# Designing a nanobody against a Pseudovibrio acetyltransferase domain

The target was a GNAT acetyltransferase domain-containing protein from Pseudovibrio, and the sequence used may represent just one of its domains.

Target sequence: MVVPIFRVAKVDDVSALLALEAHYMAELEPKNFERWRAAKATHRKRIEMMLIRTFVAEMADEIVGYCYWGLHKEKAHIFNMYVHADFRRYGLAKCLLERTEEDILKKGFSLWTFCPLSTQPAKVFIEQLGYQLQRDDGEHMHMVKERAG

The site spanned helices, strands and loops, and the binder was a 125-residue nanobody that reached it with all three complementarity-determining regions (CDRs).

Starting binder: QVQLVESGGGLVQAGGSLRLACIASGRTSILVYMAWFRQAPGKEREFVAAIQVDEDSTYYGESVKGRFTISRDNAKNTVYLQMNRLKPEDTAVYFCAATNRFSRRPSRPDKYQFWGQGTQVTVSS

In silico complex, binder last:
Amino acid sequence: MVVPIFRVAKVDDVSALLALEAHYMAELEPKNFERWRAAKATHRKRIEMMLIRTFVAEMADEIVGYCYWGLHKEKAHIFNMYVHADFRRYGLAKCLLERTEEDILKKGFSLWTFCPLSTQPAKVFIEQLGYQLQRDDGEHMHMVKERAG
Amino acid sequence: QVQLVESGGGLVQAGGSLRLACIASGRTSILVYMAWFRQAPGKEREFVAAIQVDEDSTYYGESVKGRFTISRDNAKNTVYLQMNRLKPEDTAVYFCAATNRFSRRPSRPDKYQFWGQGTQVTVSS
């Protein structure tokens, strides 16, 4: 049994993160994939700038998932979370989210948002992790989580 | 849902050159690596070379380093293997492979999900 490793991203992970983001786009936002691909250099630069707030799941020599956060209008916000289709297990997504939440708390935030696509089937899973749906605008579910530090 | 078709194999004298091509079709947008492996009769499959799609990073097996070059044509979803200074021990069926997984060690065949039918390369003395 291969034990997953959850850690902050490094420069050496940038190529893997870009590949995983392409998988996210192809699977979940296929109408935007070609536009995303045309701007790949911009996305690479963004990934490089966000490494210290990005967490990866590693199994053996493969990077198989990520989650990253930052500030959006001065509030903590989880921008995206994705696990490679071949590695979808409850433990990976939950652990990635928990590591990311730990970093948010460590940086002094006790409230944060996460806006996954409305069409994602993971709503119940995310709610079970303590997120509350605030609104669904037809494209994204706007979710919030609050924890006392 | 990725199909790989190899071409360019054949008979060549030792010291000669061949260029293999592998054309990918289907859901190619998610591919991370394309690679060449080879298998001689009675032997285990051997890693030859790999290229990371969109990054152009290349990897070579020790027995071919310096003699073989892997390259990619983005517009055609095609990967090439330029084989120079061929030796009789390069005789094998050459397989194109592809994967949608990122790995730091793309030389392992168990990381590859999609395989071509293979093309024969025969190097005579």

Residues are numbered sequentially along each chain, not by an antibody convention. Every structure and binding outcome here is a computed prediction, with no measured affinity behind it.

At the start, CDR1 lay against the target's helical residues Ala19, His23 and Phe33, while CDR2 met Ser15, Lys40 and Arg44. CDR3 stretched from Ser15 and Ala16 to a surface bearing Glu58, Asp61, Glu62, His84, Asp86 and Phe87. Each candidate was made from the running best and compared with it.

## 1. Candidate I30L + N100K

With I30L + N100K, the binder's predicted hold on the target loosened. In CDR1, Leu30 kept the contacts of Ile30 with target His23 and added packing against Ala22 and Ala26. In CDR3, Lys100 retained a backbone hydrogen bond to His23 but lost the packing of Asn100 against that residue and its hydrogen bonds to target His84.

Elsewhere, binder Ser29 left target Phe33, and binder Ser103 and Arg105 lost hydrogen bonds to target Asp61, although binder Lys111 gained one to the target's Ala60 backbone. The losses probably outweighed the gains, but neither substitution could be blamed individually. The starting design was retained.

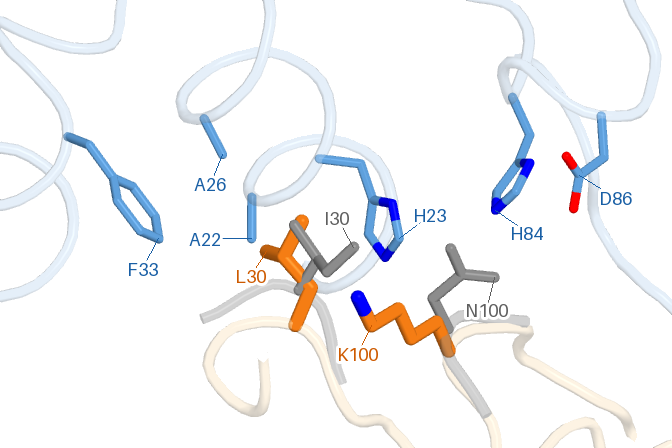
I30L + N100K near target Ala22, His23, Ala26 and His84, with old side chains in gray, new ones in orange and target residues in blue. Only one of the repeated predictions is pictured each time, with dashes for its possible hydrogen bonds; the discussion ignores those that don't recur across predictions.

## 2. Candidate R104K

When R104K was made, predicted binding was comparable to that of the running best. Like the arginine, Lys104 in CDR3 formed a salt bridge with target Glu58 and a backbone-to-backbone hydrogen bond with Asp61, while sitting near the like charge of target Arg7. It also packed against Asp61. Either basic side chain apparently served here, and the substitution was not adopted.

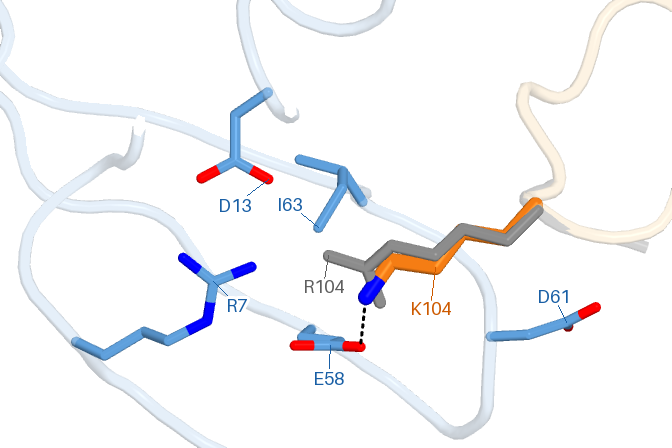
R104K beside target Arg7, Glu58 and Asp61.

## 3. Candidate E55D + S103R

When E55D + S103R was applied, predicted binding went down. Glu55 in CDR2 had hydrogen-bonded to target Ser15 and paired with Arg44, and Ser103 in CDR3 had hydrogen-bonded to target Asp61. The candidate could not be placed reliably, so its contacts were unknown. Aspartate may have been too short, or arginine too bulky. Both were discarded.

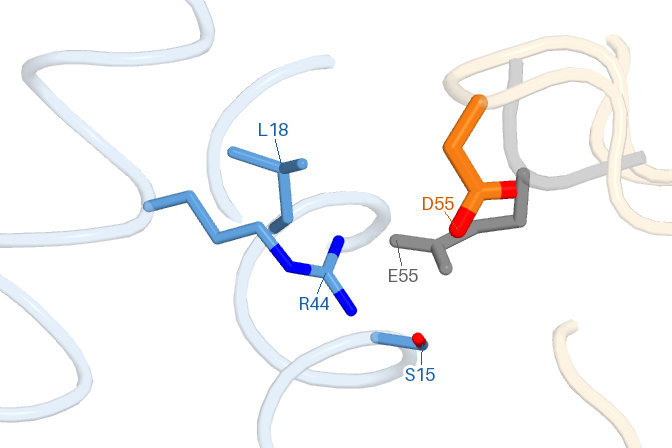
E55D with target Ser15, Leu18 and Arg44.

## 4. Candidate R101Y + R105K

Predicted affinity after R101Y + R105K stood far below that of the running best. In CDR3, Arg101 had rested against target Glu62, His84 and Phe87, and the backbone of Arg105 had hydrogen-bonded to target Asp61. No dependable binding arrangement emerged. Tyrosine removed a positive charge beside an acidic surface, a plausible cost, though the pair did not isolate it. The running best was unchanged.

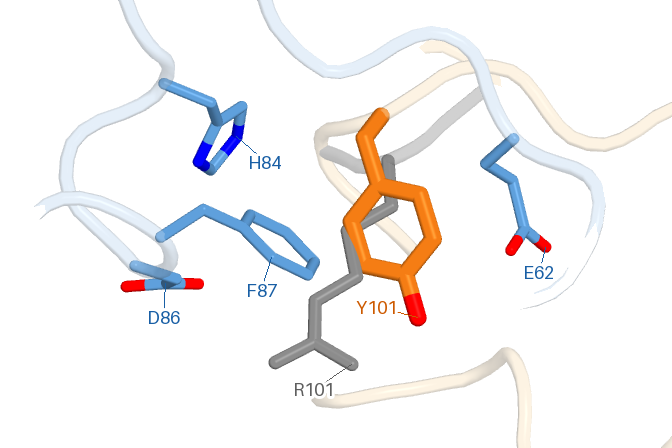
R101Y among target Glu62, His84, Asp86 and Phe87.

## 5. Candidate Q52H + R105Y

Once Q52H + R105Y was made, the binder was expected to grip far more loosely than the running best. Gln52 in CDR2 had only grazed target Ser15, while Arg105 had bonded to target Asp61 through its backbone. The modelled complex was too uncertain to reveal new contacts. Losing a basic side chain near Asp61 may have mattered, but so may the histidine. Neither was kept.

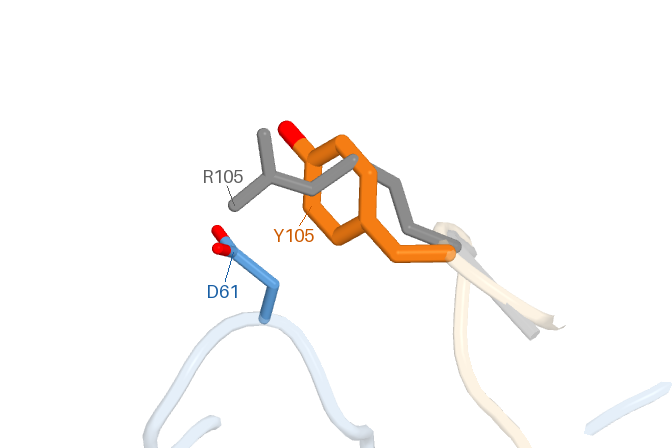
R105Y next to target Asp61.

## 6. Candidate R101K

With R101K, the predicted hold loosened sharply, and the binder no longer had a well-defined position on the target. This single substitution preserved the charge, so charge alone was evidently insufficient. Arginine's flat guanidinium group can lie against rings such as target His84 and Phe87 while offering several hydrogen-bond donors to nearby acids, a combination lysine probably could not reproduce. Arg101 stayed.

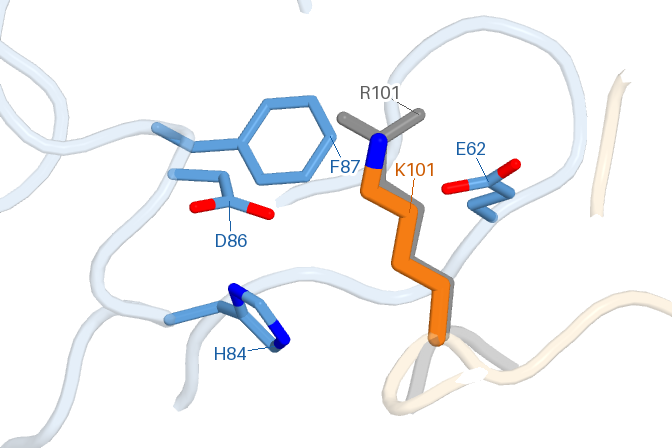
R101K with target Glu62, His84, Asp86 and Phe87.

## 7. Candidate Q52L + S103T

When Q52L + S103T was made, predicted binding was far better. Leu52, like the glutamine, made only glancing contact with target Ser15. Thr103 kept a hydroxyl group and hydrogen-bonded to the backbone of target Asp61, the residue that Ser103 had also engaged.

The surrounding CDR3 contacts shifted. Binder Phe102 gained a backbone-to-backbone hydrogen bond with target Ile63, and binder Lys111 bonded to the target's Ala60 backbone. Lost were a hydrogen bond from Asn100 to target His84, the Arg105 backbone bond to Asp61 and the Lys111 salt bridge with Asp61. The loop may have seated better against the target's strand, but this exchange did not clearly explain so large a gain, and neither substitution was tested alone. The pair became part of the running best.

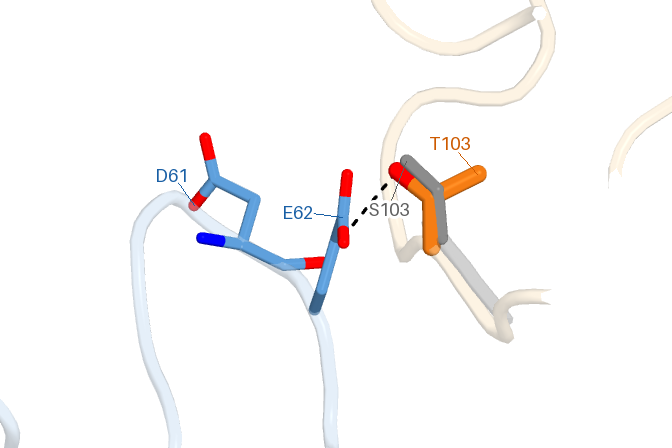
S103T beside target Asp61 and Glu62.

## 8. Candidate N100D

When N100D was applied, predicted binding stayed flat. Asp100 preserved the asparagine's packing and backbone hydrogen bond with target His23. It lost the backbone bond to His84 and brought a negative charge near target Asp86, with no evident net penalty. Fitting against His23 may therefore have mattered more than charge at this position. Asn100 was retained.

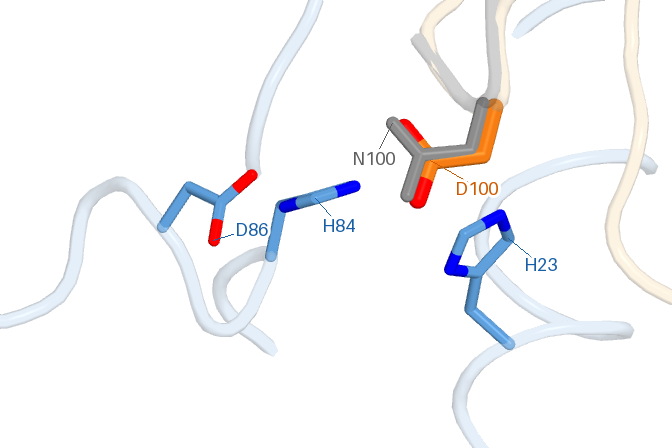
N100D near target His23, His84 and Asp86.

## 9. Candidate K111W

Predicted affinity after K111W stood far below that of the running best. Lys111 in CDR3 had hydrogen-bonded to the target's Ala60 backbone, packed against Glu62 and formed a salt bridge with it. With tryptophan, no trustworthy complex was obtained. A bulky, neutral ring was probably a poor replacement for a flexible cation at this acidic loop, and the lysine remained.

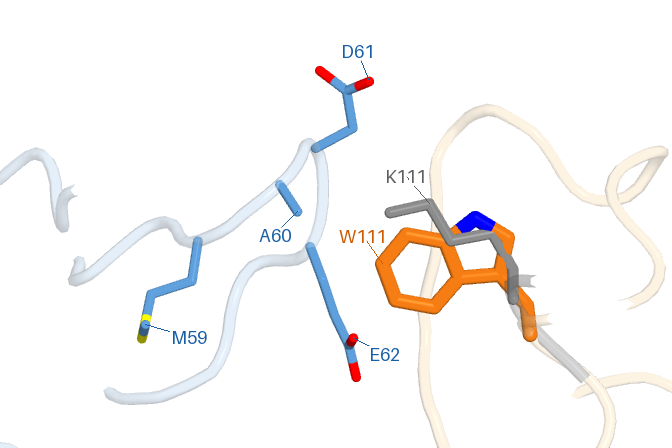
K111W by target Ala60, Asp61 and Glu62.

## 10. Candidate R104K

Once R104K was made, this time alongside Leu52 and Thr103, the binder was expected to grip more tightly than the running best. Lys104 kept the salt bridge with target Glu58 and the backbone bond with Asp61, remained near Arg7, and added packing against both Glu58 and Asp61.

The same substitution had been neutral in candidate 2, where it added packing only against Asp61. The intervening changes may have positioned the loop so that lysine fitted more closely. Lys104 was carried forward.

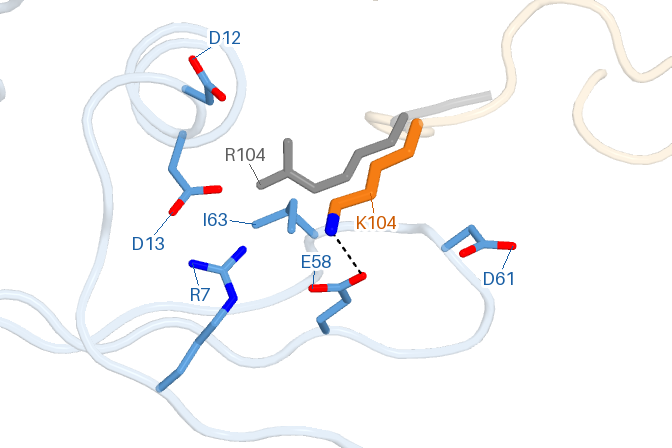
R104K with target Arg7, Glu58, Asp61 and Ile63.

## 11. Candidate E55Y

With E55Y, the predicted hold loosened. Tyr55 packed against target Ser15, Leu18 and Arg44 and hydrogen-bonded to Arg44, but gave up the glutamate's hydrogen bond to Ser15 and salt bridge with Arg44. Broader packing apparently did not repay those losses. Considered with the less conclusive aspartate result, this suggested a need for both negative charge and reach. Glu55 was kept.

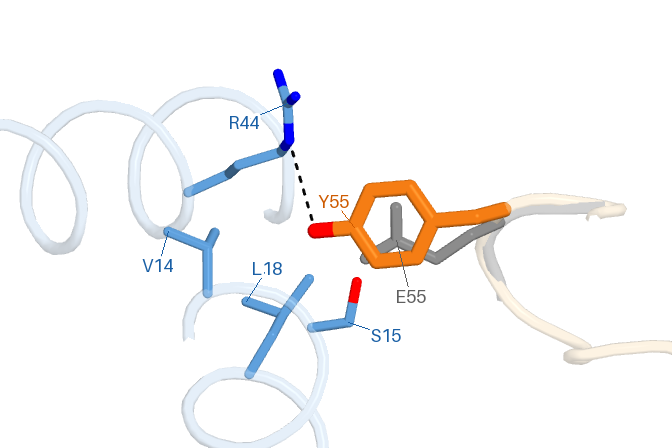
E55Y against target Ser15, Leu18 and Arg44.

## 12. Candidate F102M

When F102M was made, predicted binding was poorer. Met102 in CDR3 reproduced the phenylalanine's packing on target Ser15 and Ala16 and its backbone bond with Ile63. However, neighboring binder Arg101 lost a salt bridge that it made with target Glu62 in the running best. The rigid ring may have helped hold that part of the loop in place, and Phe102 was retained.

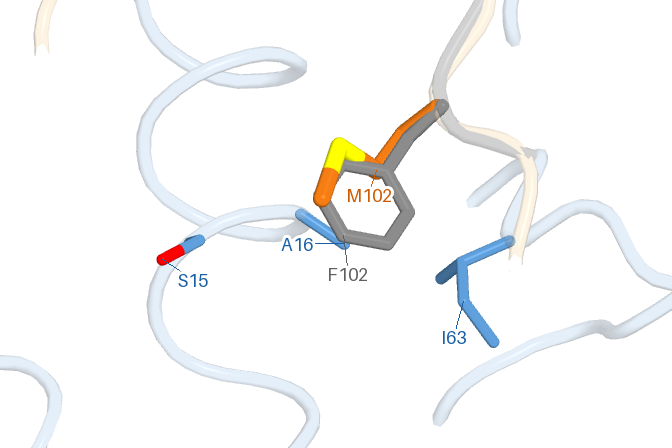
F102M near target Ser15, Ala16 and Ile63.

## 13. Candidate D54E + R101A

When D54E + R101A was applied, predicted binding dropped steeply, leaving the binder's placement unresolved. Asp54 in CDR2 had formed a salt bridge with target Lys40. Arg101 had packed against target Glu62, His84, Asp86 and Phe87 and paired with both acids, a network beyond the reach of alanine. Given candidate 6, removing arginine was the likelier cause, although the effect of Glu54 remained unknown. Both were discarded.

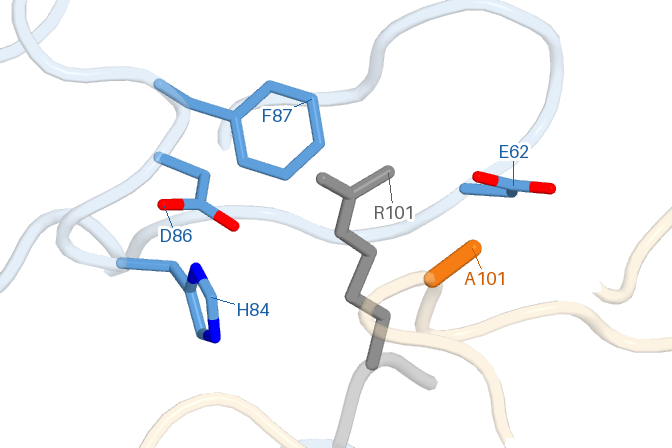
R101A with target Glu62, His84, Asp86 and Phe87.

## 14. Candidate D54M

Predicted affinity after D54M stood above that of the running best. Met54 gave up the salt bridge with target Lys40 but packed against Leu18, Ala22, Trp36 and Lys40, and its backbone hydrogen-bonded to Lys40. Binder Glu55 also gained packing against Leu18. Covering this largely nonpolar patch was probably worth more than the ion pair, whose formation carries the cost of stripping water from both charges. Met54 was carried forward.

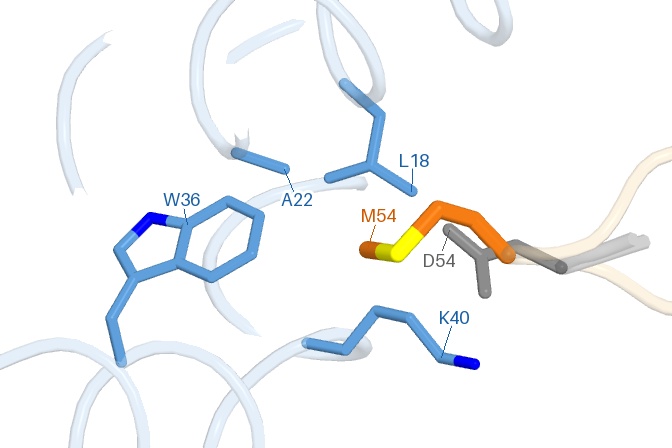
D54M among target Leu18, Ala22, Trp36 and Lys40.

## 15. Candidate M54I

Once M54I was made, the binder was expected to grip about as tightly as the running best. Ile54 kept the packing against target Leu18, Trp36 and Lys40 and the backbone bond to Lys40. It lost contact with Ala22, while binder Glu55 gained packing against target Arg44. The patch seemed to accept either hydrophobic shape, and Met54 stayed.

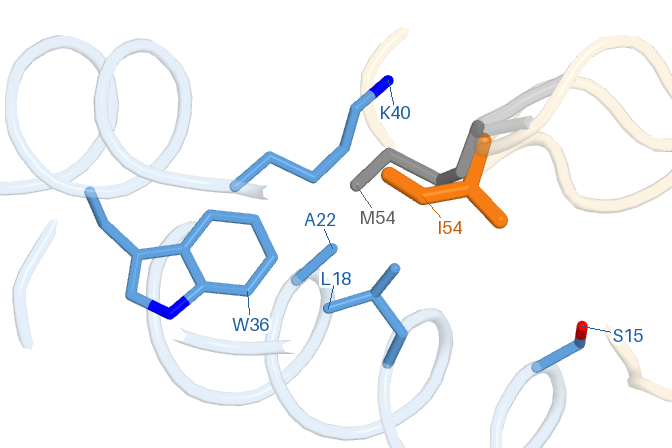
M54I beside target Leu18, Ala22, Trp36 and Lys40.

## The final design and what the target favored

The best design overall was candidate 14, carrying Q52L + D54M + S103T + R104K. Its interface was modelled with confidence, and it was predicted to bind far better than the starting nanobody.

Final binder: QVQLVESGGGLVQAGGSLRLACIASGRTSILVYMAWFRQAPGKEREFVAAILVMEDSTYYGESVKGRFTISRDNAKNTVYLQMNRLKPEDTAVYFCAATNRFTKRPSRPDKYQFWGQGTQVTVSS

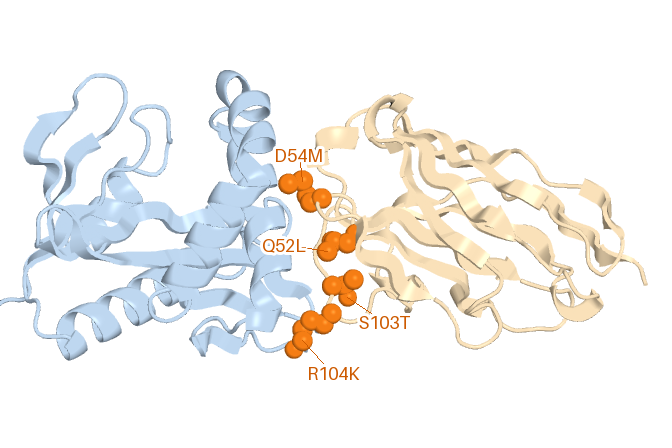
The final complex, with the target in pale blue, the binder in pale orange and side chains that differ from the start as orange spheres.

On the target's acidic surface, the predictions favored a basic CDR3 with particular side chains. Binder position 101 called for arginine against target Glu62, His84, Asp86 and Phe87, and position 111 for lysine by Ala60 and Glu62. Lysine at 104, facing Glu58, was preferred once Leu52 and Thr103, favorable as a pair, were present. Arg105 ended in a salt bridge with target Asp61, although it was never varied alone.

On the helices, the predictions favored methionine or isoleucine at binder position 54 over target Leu18 and Trp36, glutamate at 55 for Ser15 and Arg44, and phenylalanine at 102 over Ser15 and Ala16. Target His23 was held by binder Ile30 and by position 100, where asparagine and aspartate served comparably.

The changes to avoid, by these predictions, were replacing Arg101 even with lysine, placing tryptophan at 111 or methionine at 102, and trading the charge of Glu55 for an aromatic ring.